Shaping a minibinder against glutaredoxin-5

A phenylalanine projects from a helix of mitochondrial monothiol glutaredoxin-5, close to the cysteine with which this protein holds an iron-sulfur cluster. That ring is the landmark of the site addressed here by a 94-residue minibinder.

The target sequence is: MQRLNILRTYSRLFSTSIQDKIKQTVQQNDIVVFMKGTVDRPMCGFSRAACQILYMNGVPRITGVNVLASDDFRQGVKEFTKWPTIPQIFVKGEFVGGADIILEMHQSGQLKSYLKDKGIQLEETDKDVLEPPKEQ

The binder starts as: DEELKRRIREVLRNFREEIKELSKEMGFIIAVLARYKGGKYTVLVIFFAEEGLKEIEKEIRKIFERLVKENGVSEKKVNLMINPFSEKERKDFQ

The predicted pose of the binder on its target:
Amino acid sequence: MQRLNILRTYSRLFSTSIQDKIKQTVQQNDIVVFMKGTVDRPMCGFSRAACQILYMNGVPRITGVNVLASDDFRQGVKEFTKWPTIPQIFVKGEFVGGADIILEMHQSGQLKSYLKDKGIQLEETDKDVLEPPKEQ
Amino acid sequence: DEELKRRIREVLRNFREEIKELSKEMGFIIAVLARYKGGKYTVLVIFFAEEGLKEIEKEIRKIFERLVKENGVSEKKVNLMINPFSEKERKDFQ
Repeated sequence: MQRLNILRTYSRLFSTSIQDKIKQTVQQNDIVVFMKGTVDRPMCGFSRAACQILYMNGVPRITGVNVLASDDFRQGVKEFTKWPTIPQIFVKGEFVGGADIILEMHQSGQLKSYLKDKGIQLEETDKDVLEPPKEQ
Repeated sequence: DEELKRRIREVLRNFREEIKELSKEMGFIIAVLARYKGGKYTVLVIFFAEEGLKEIEKEIRKIFERLVKENGVSEKKVNLMINPFSEKERKDFQ
């Protein structure tokens, strides 16, 4: 077997392994956010906002994956979703969108129901203490 | 703790009213969230403005801190997080 054929085989398996790892991550964790930085130390405002909005809606655990830590992972995530921007939010293995989508869902009052419909067990945020008063 | 919850509800009710007046004056859109966990209330303010982000953040924090003090809520029982957004940042985020 020629050395070049061995290298092509390893390269193909490595690429498949990256996509498999991404798929495994989003399937094994209820909430995954591919982000700039980490949940504890977000490195952009949109990555921070996505995590904050999810947390405030009762999400008990966010799996934050820092795409800046590995070029292979960053390129793999963009290929996996065909979505060019960060953050990218997954719920129960399904791509939801970026930070602007999560914010829009929150502002329309749809985020908690969406998460519950996907089977996420939300922690109590205790009833409407903070709903804006309806003037009209 | 029912008493803490009652005082926080009062803080947040007044906070919403004062923030609503501020938003009219300074032209911003706001979302306010709160969550109780571990004996502590976390309040998140997300606001959306074309300009003056630092000035708006300062006013929001000043209003919140005053209301917390006036209602006898320990600073150890609350945490305020403010996340400003500009229209330019939303458009330019790629």

The ring is target F46, and binder F85 and F93 begin beside it. The binder's strands lie across target Q52, I53, Y55 and M56, while its first helix meets V129 and L130 in the target's tail. Every structure and effect here is computed, with each verdict coming from a predicted interface rather than an assay. Each round tests a replacement against the reference, meaning the best design so far.

1. What does R90->V do in the binder's third helix? Predicted binding stays about the same, and the reference stands. The arginine only grazes target F46, whereas valine rests against it, and binder N83 gains a hydrogen bond to target R48. A nonpolar side chain is a natural neighbour for the ring, but these additions bring no clear benefit.

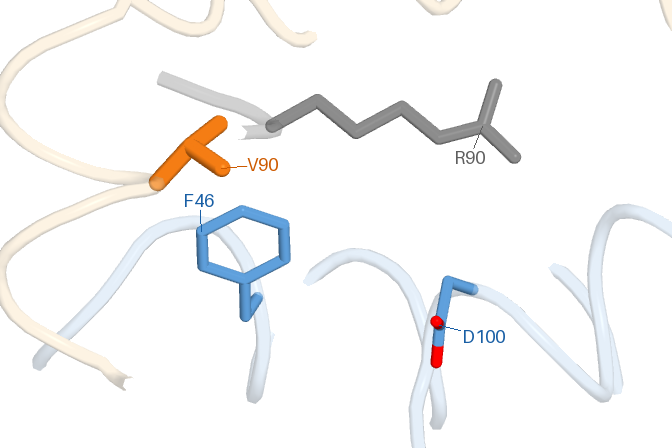
R90->V is shown with the old side chain in gray, the new one in orange and target F46 and D100 in blue. These views use one predicted model apiece and draw its polar contacts as dashes; the text goes by what most predictions agree on, which may be fewer bonds.

2. How does the second strand take L44->P? The modelled interface deteriorates sharply, so leucine stays. L44 lies against target Q52 and M56, and with proline the binder can no longer be placed reliably. Proline lacks a backbone amide hydrogen and fits strands poorly, so it probably disturbs the sheet as well as removing leucine's packing.

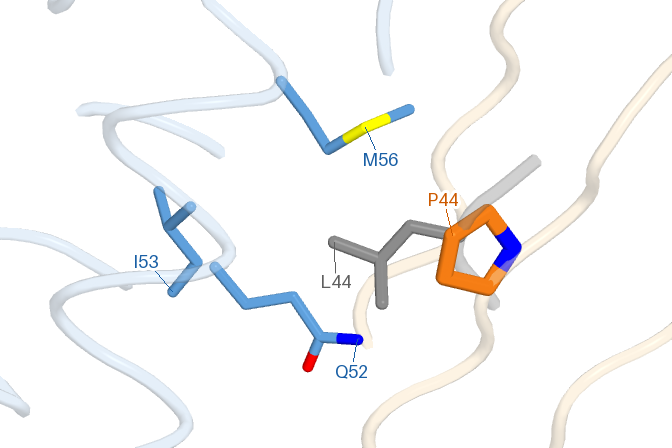
L44->P is shown with target Q52, I53 and M56.

3. What comes of exchanging positive side chains in the first strand, with K37->R? The prediction hardly moves, and lysine is kept. Either residue forms a salt bridge with target E123. Contacts appear elsewhere, including binder R9 with target D128 and binder L12 with target V129, without shifting the result.

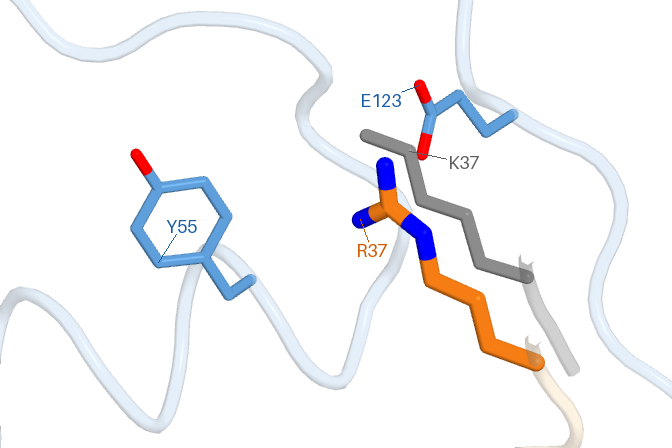
K37->R appears beside target Y55 and E123.

4. And R35->M, on the same strand? The variant is predicted to bind about as well as the reference, which is retained. R35 lies along target Y55 and M56, hydrogen bonds to the backbone of Y55 and pairs with target E123. Methionine gives up those polar links but touches target M56 and T125, while binder E89 reaches target F46. The charge seems dispensable here.

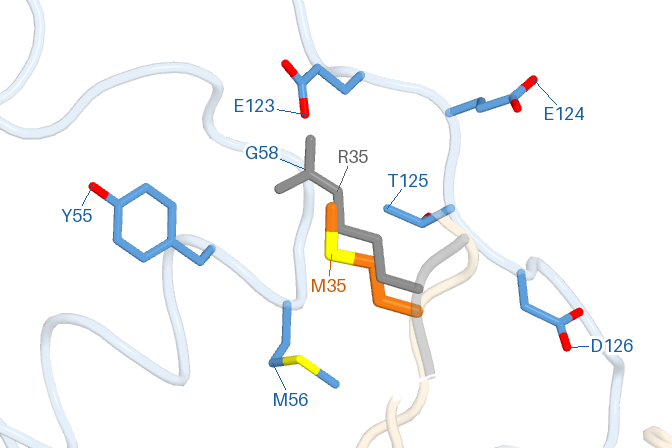
R35->M is shown among target residues including Y55, M56, E123 and T125.

5. Where does R35->V leave the design? It is predicted to bind more weakly and is set aside. Arginine's contacts with target Y55, M56 and E123 give way to a complex too uncertain to read. Since methionine is also uncharged, the likelier problem is shape: short, branched valine may not reach across target M56.

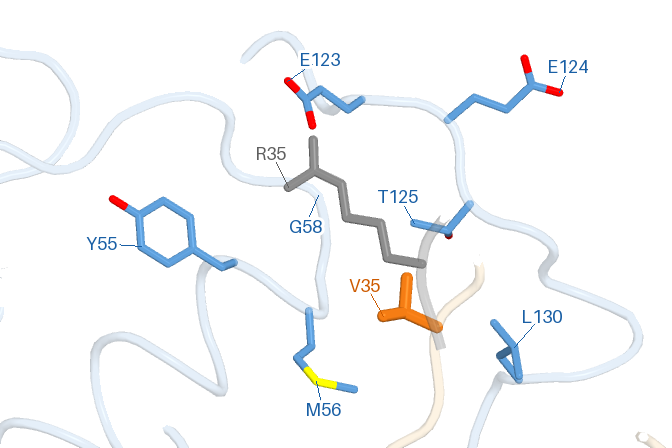
R35->V is shown near target Y55, M56, E123 and L130.

6. What follows from L33->Y, also in the first strand? The modelled interface deteriorates, and L33 remains. Leucine fits against target M56 and H106, while the tyrosine variant has no dependable placement. A longer, rigid ring with a polar tip may be too much for that space.

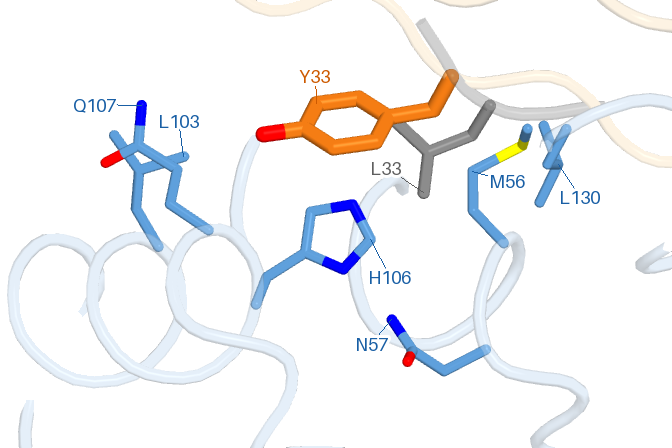
L33->Y is drawn with target residues including M56, L103 and H106.

7. How does F93->N fare near the end of the third helix? This design is predicted to bind more tightly and becomes the reference. Phenylalanine touches target C44 and F46; asparagine keeps only F46, and binder A31 now meets target Q107. Removing a bulky ring may let the binder settle more comfortably, even at the cost of some hydrophobic contact.

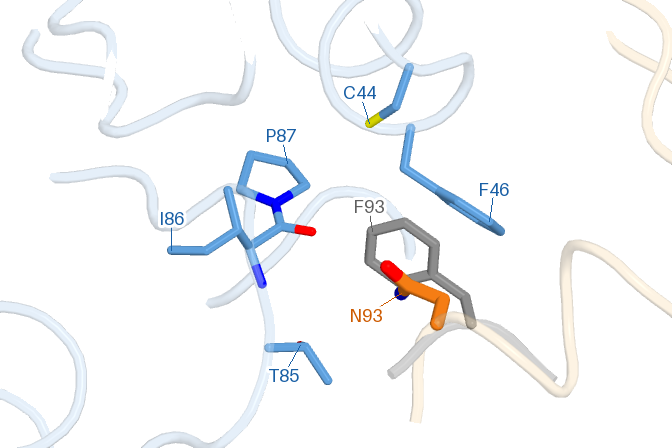
F93->N is shown with target C44, F46, T85, I86 and P87.

8. What happens with an aromatic residue in the first strand, R35->Y? Predicted binding is far weaker, so arginine stays. In the reference, R35 reaches target Y55, M56, E123 and T125, but tyrosine yields no trustworthy complex. Taken with methionine and valine, this suggests that the position needs a long, flexible, unbranched chain.

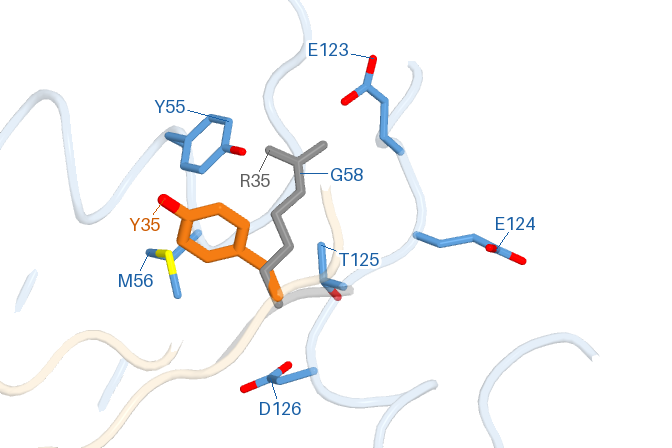
R35->Y, with the variant laid onto the earlier design's pose, is shown near target Y55, M56, E123 and T125.

9. What about Y41->L in the second strand? The modelled interface improves greatly, and the replacement is carried forward. Tyrosine leans on target V129, yet leucine makes no consistent contact with the target. Binder Y36 now meets V129, and binder N83 gains a hydrogen bond to the backbone of target G45. The benefit is probably indirect, perhaps through room made for the target's tail, though the contacts do not fully explain its size.

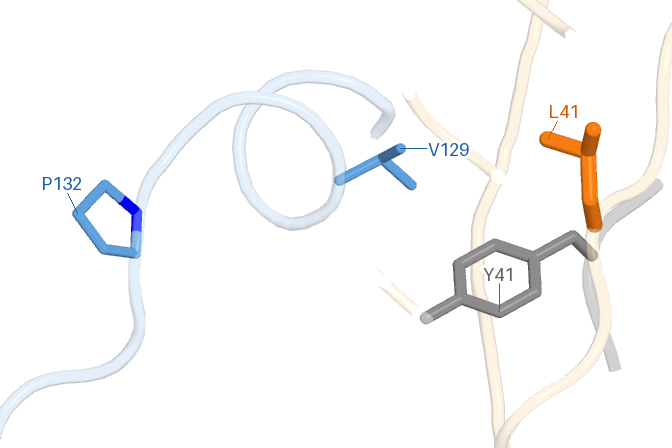
Y41->L appears with target V129 and P132.

10. How does the third strand respond to M81->V? The variant is predicted to bind more weakly, and methionine is kept. M81 extends to target Y55 and M56, whereas valine merely brushes target Q52. The bond from binder N83 to target G45 also disappears. Valine generally suits a strand, but here it seems too short to reach the same surface.

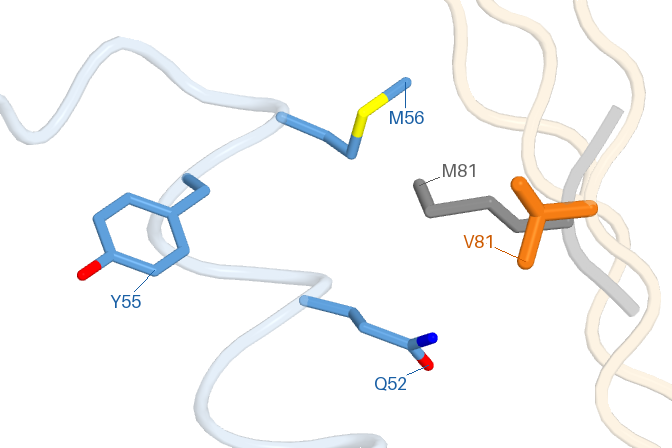
M81->V is shown with target Q52, Y55 and M56.

11. Back in the third helix, what does N93->L change? Very little in predicted binding, so N93 stays. In the current reference, asparagine touches target F46 and hydrogen bonds to the backbone of target I86. Leucine keeps F46 and trades that bond for contact with target D100, which suggests that polarity is optional here.

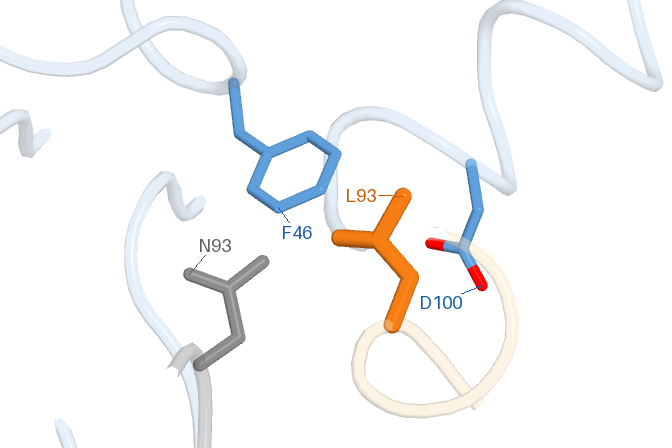
N93->L is shown near target F46 and D100, with the old binder laid onto the new pose.

12. What is the effect of Y36->S in the first strand? The modelled interface holds level, and the reference is unchanged. Tyrosine rests on target V129. Serine touches target V129 and L130 and hydrogen bonds with target D126, including between their backbones. Binder K5 gains a salt bridge to target D128, but binder E2 also approaches that acid, so attraction and repulsion may partly cancel.

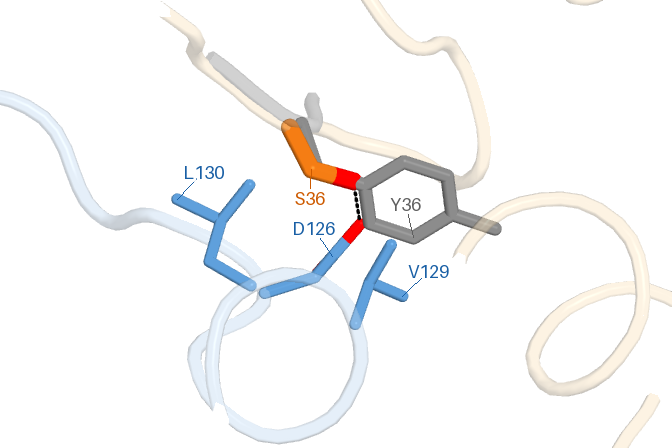
Y36->S is drawn beside target D126, V129 and L130.

13. What does trimming its neighbour with K37->A do? Predicted binding is much the same, and lysine remains. The salt bridge to target E123 is gone, and alanine only skims target E124. With lysine, arginine and alanine all comparable, this charge pair probably contributes little, as is common where water competes for the charges.

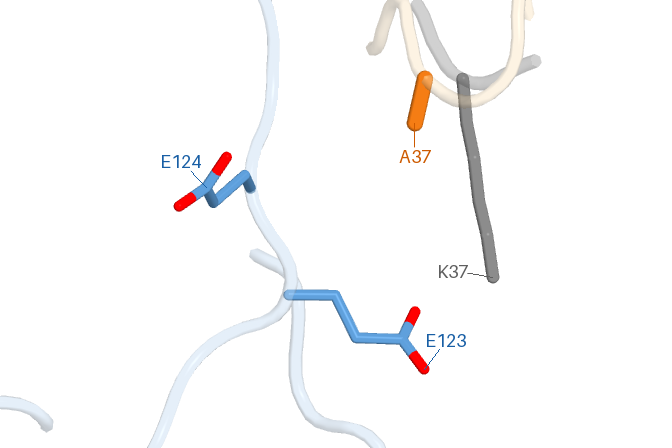
K37->A is shown with target E123 and E124.

14. How does F85->V play out in the third strand? The modelled interface neither improves nor deteriorates appreciably, and valine is not adopted. Phenylalanine covers target G45, F46 and A49, while valine keeps only G45 and F46. Binder I46 takes up A49 and binder N83 settles against target R48 and Q52, though binder N93 leaves target F46. The neighbours appear to compensate for the missing ring.

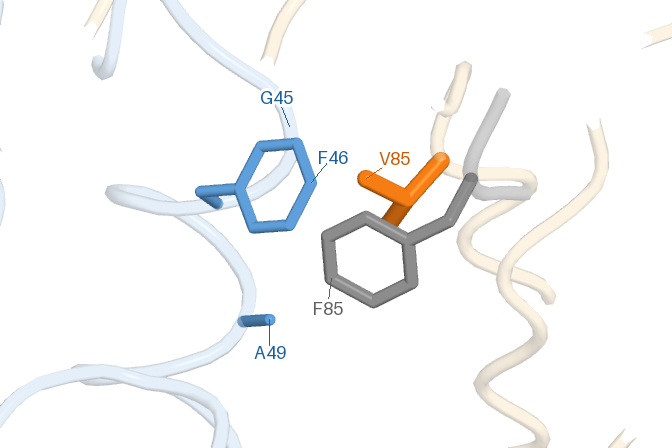
F85->V appears with target G45, F46 and A49.

15. Where does N93->M, in the third helix, rank? It is predicted to bind about as tightly as the reference, which stays. Like leucine, methionine touches target F46 and D100 and lacks asparagine's bond to target I86. Since all three are comparable, the gain in round 7 may owe more to losing phenylalanine than to anything special about asparagine.

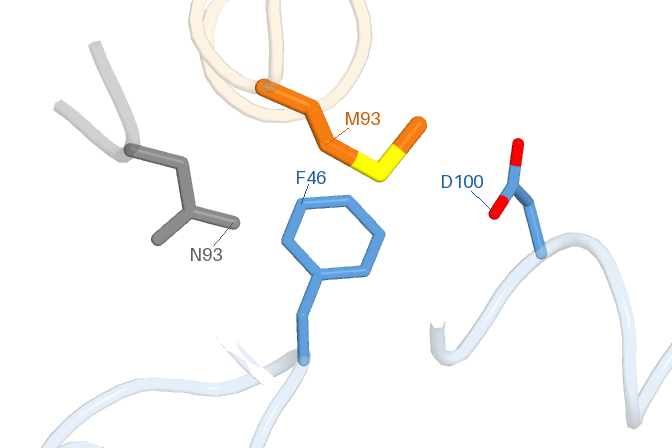
N93->M is shown with target F46 and D100, the old binder laid onto the new pose.

16. What does the second strand make of L44->Y? Binding is predicted to be weaker, and leucine is retained. Both side chains lie against target Q52 and M56, but with tyrosine, binder N83 loses its hydrogen bond to Q52. The larger ring may crowd that glutamine, spoiling a neighbour's interaction while keeping its own.

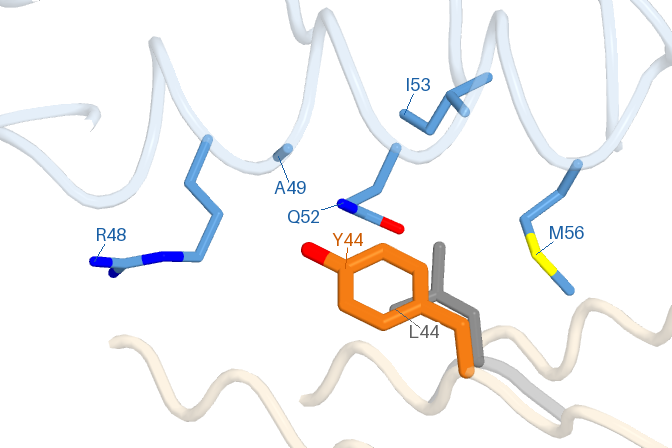
L44->Y is drawn with target R48, A49, Q52, I53 and M56.

17. And what of F85->L in the third strand? The modelled interface improves, making this the new reference. Like valine, leucine keeps target G45 and F46 and lets go of A49, and binder N93 again leaves F46. This time binder E89 meets target C44 and hydrogen bonds to the backbone of target G45, while binder R90 pairs with target D100. Leucine's intermediate size may let the third helix seat better than either the ring or valine does.

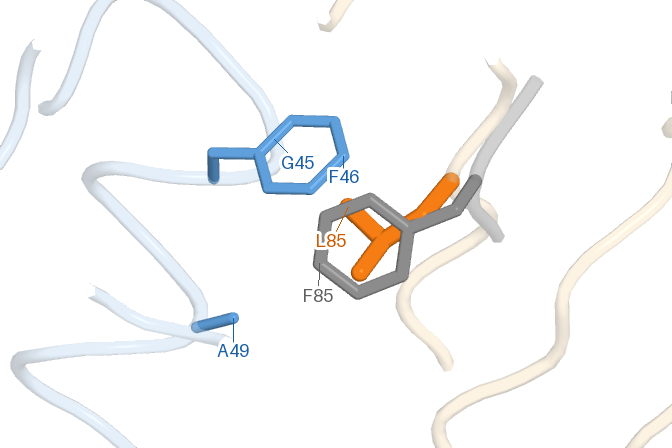
F85->L is shown with target G45, F46 and A49.

The best design overall carries Y41->L + F85->L + F93->N and is predicted to bind far more tightly than the start, with a confidently modelled interface.

Its sequence is: DEELKRRIREVLRNFREEIKELSKEMGFIIAVLARYKGGKLTVLVIFFAEEGLKEIEKEIRKIFERLVKENGVSEKKVNLMINPLSEKERKDNQ

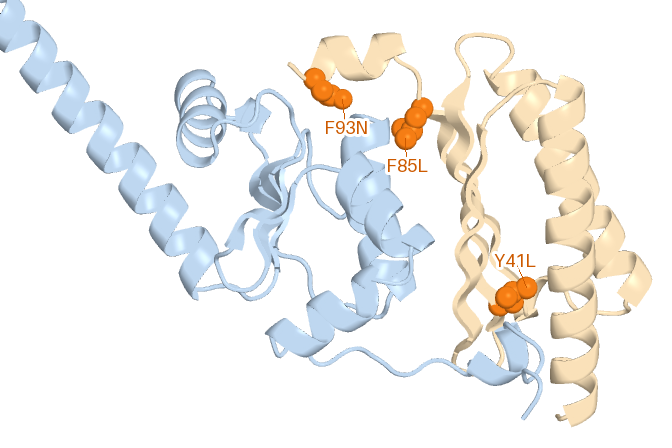
The whole final complex is shown with the target in pale blue, the binder in pale orange and the side chains that differ from the start as orange spheres.

So what does this target want from a binder? The predictions favor a sheet that covers target M56 and its neighbours with nonaromatic side chains of sufficient reach. That means leucine at binder positions 33 and 44, methionine at 81, and a long, flexible arginine or methionine at 35. They disfavor tyrosine at 33, 35 or 44, valine at 35 or 81, and proline at 44.

Around target G45 and F46, the predictions favor moderate size over aromatic bulk: leucine at binder position 85, and asparagine at 93, where leucine or methionine serves about as well. Hydrogen bonds from binder N83 to target G45 and Q52 accompany the best designs, though no round tests that residue directly. Near the target's tail, leucine is strongly preferred to tyrosine at binder position 41, leaving the binder's first helix and residue 36 to meet target V129 and L130. Neither salt bridge to target E123 appears essential on its own, so the predictions put side-chain shape ahead of charge pairing.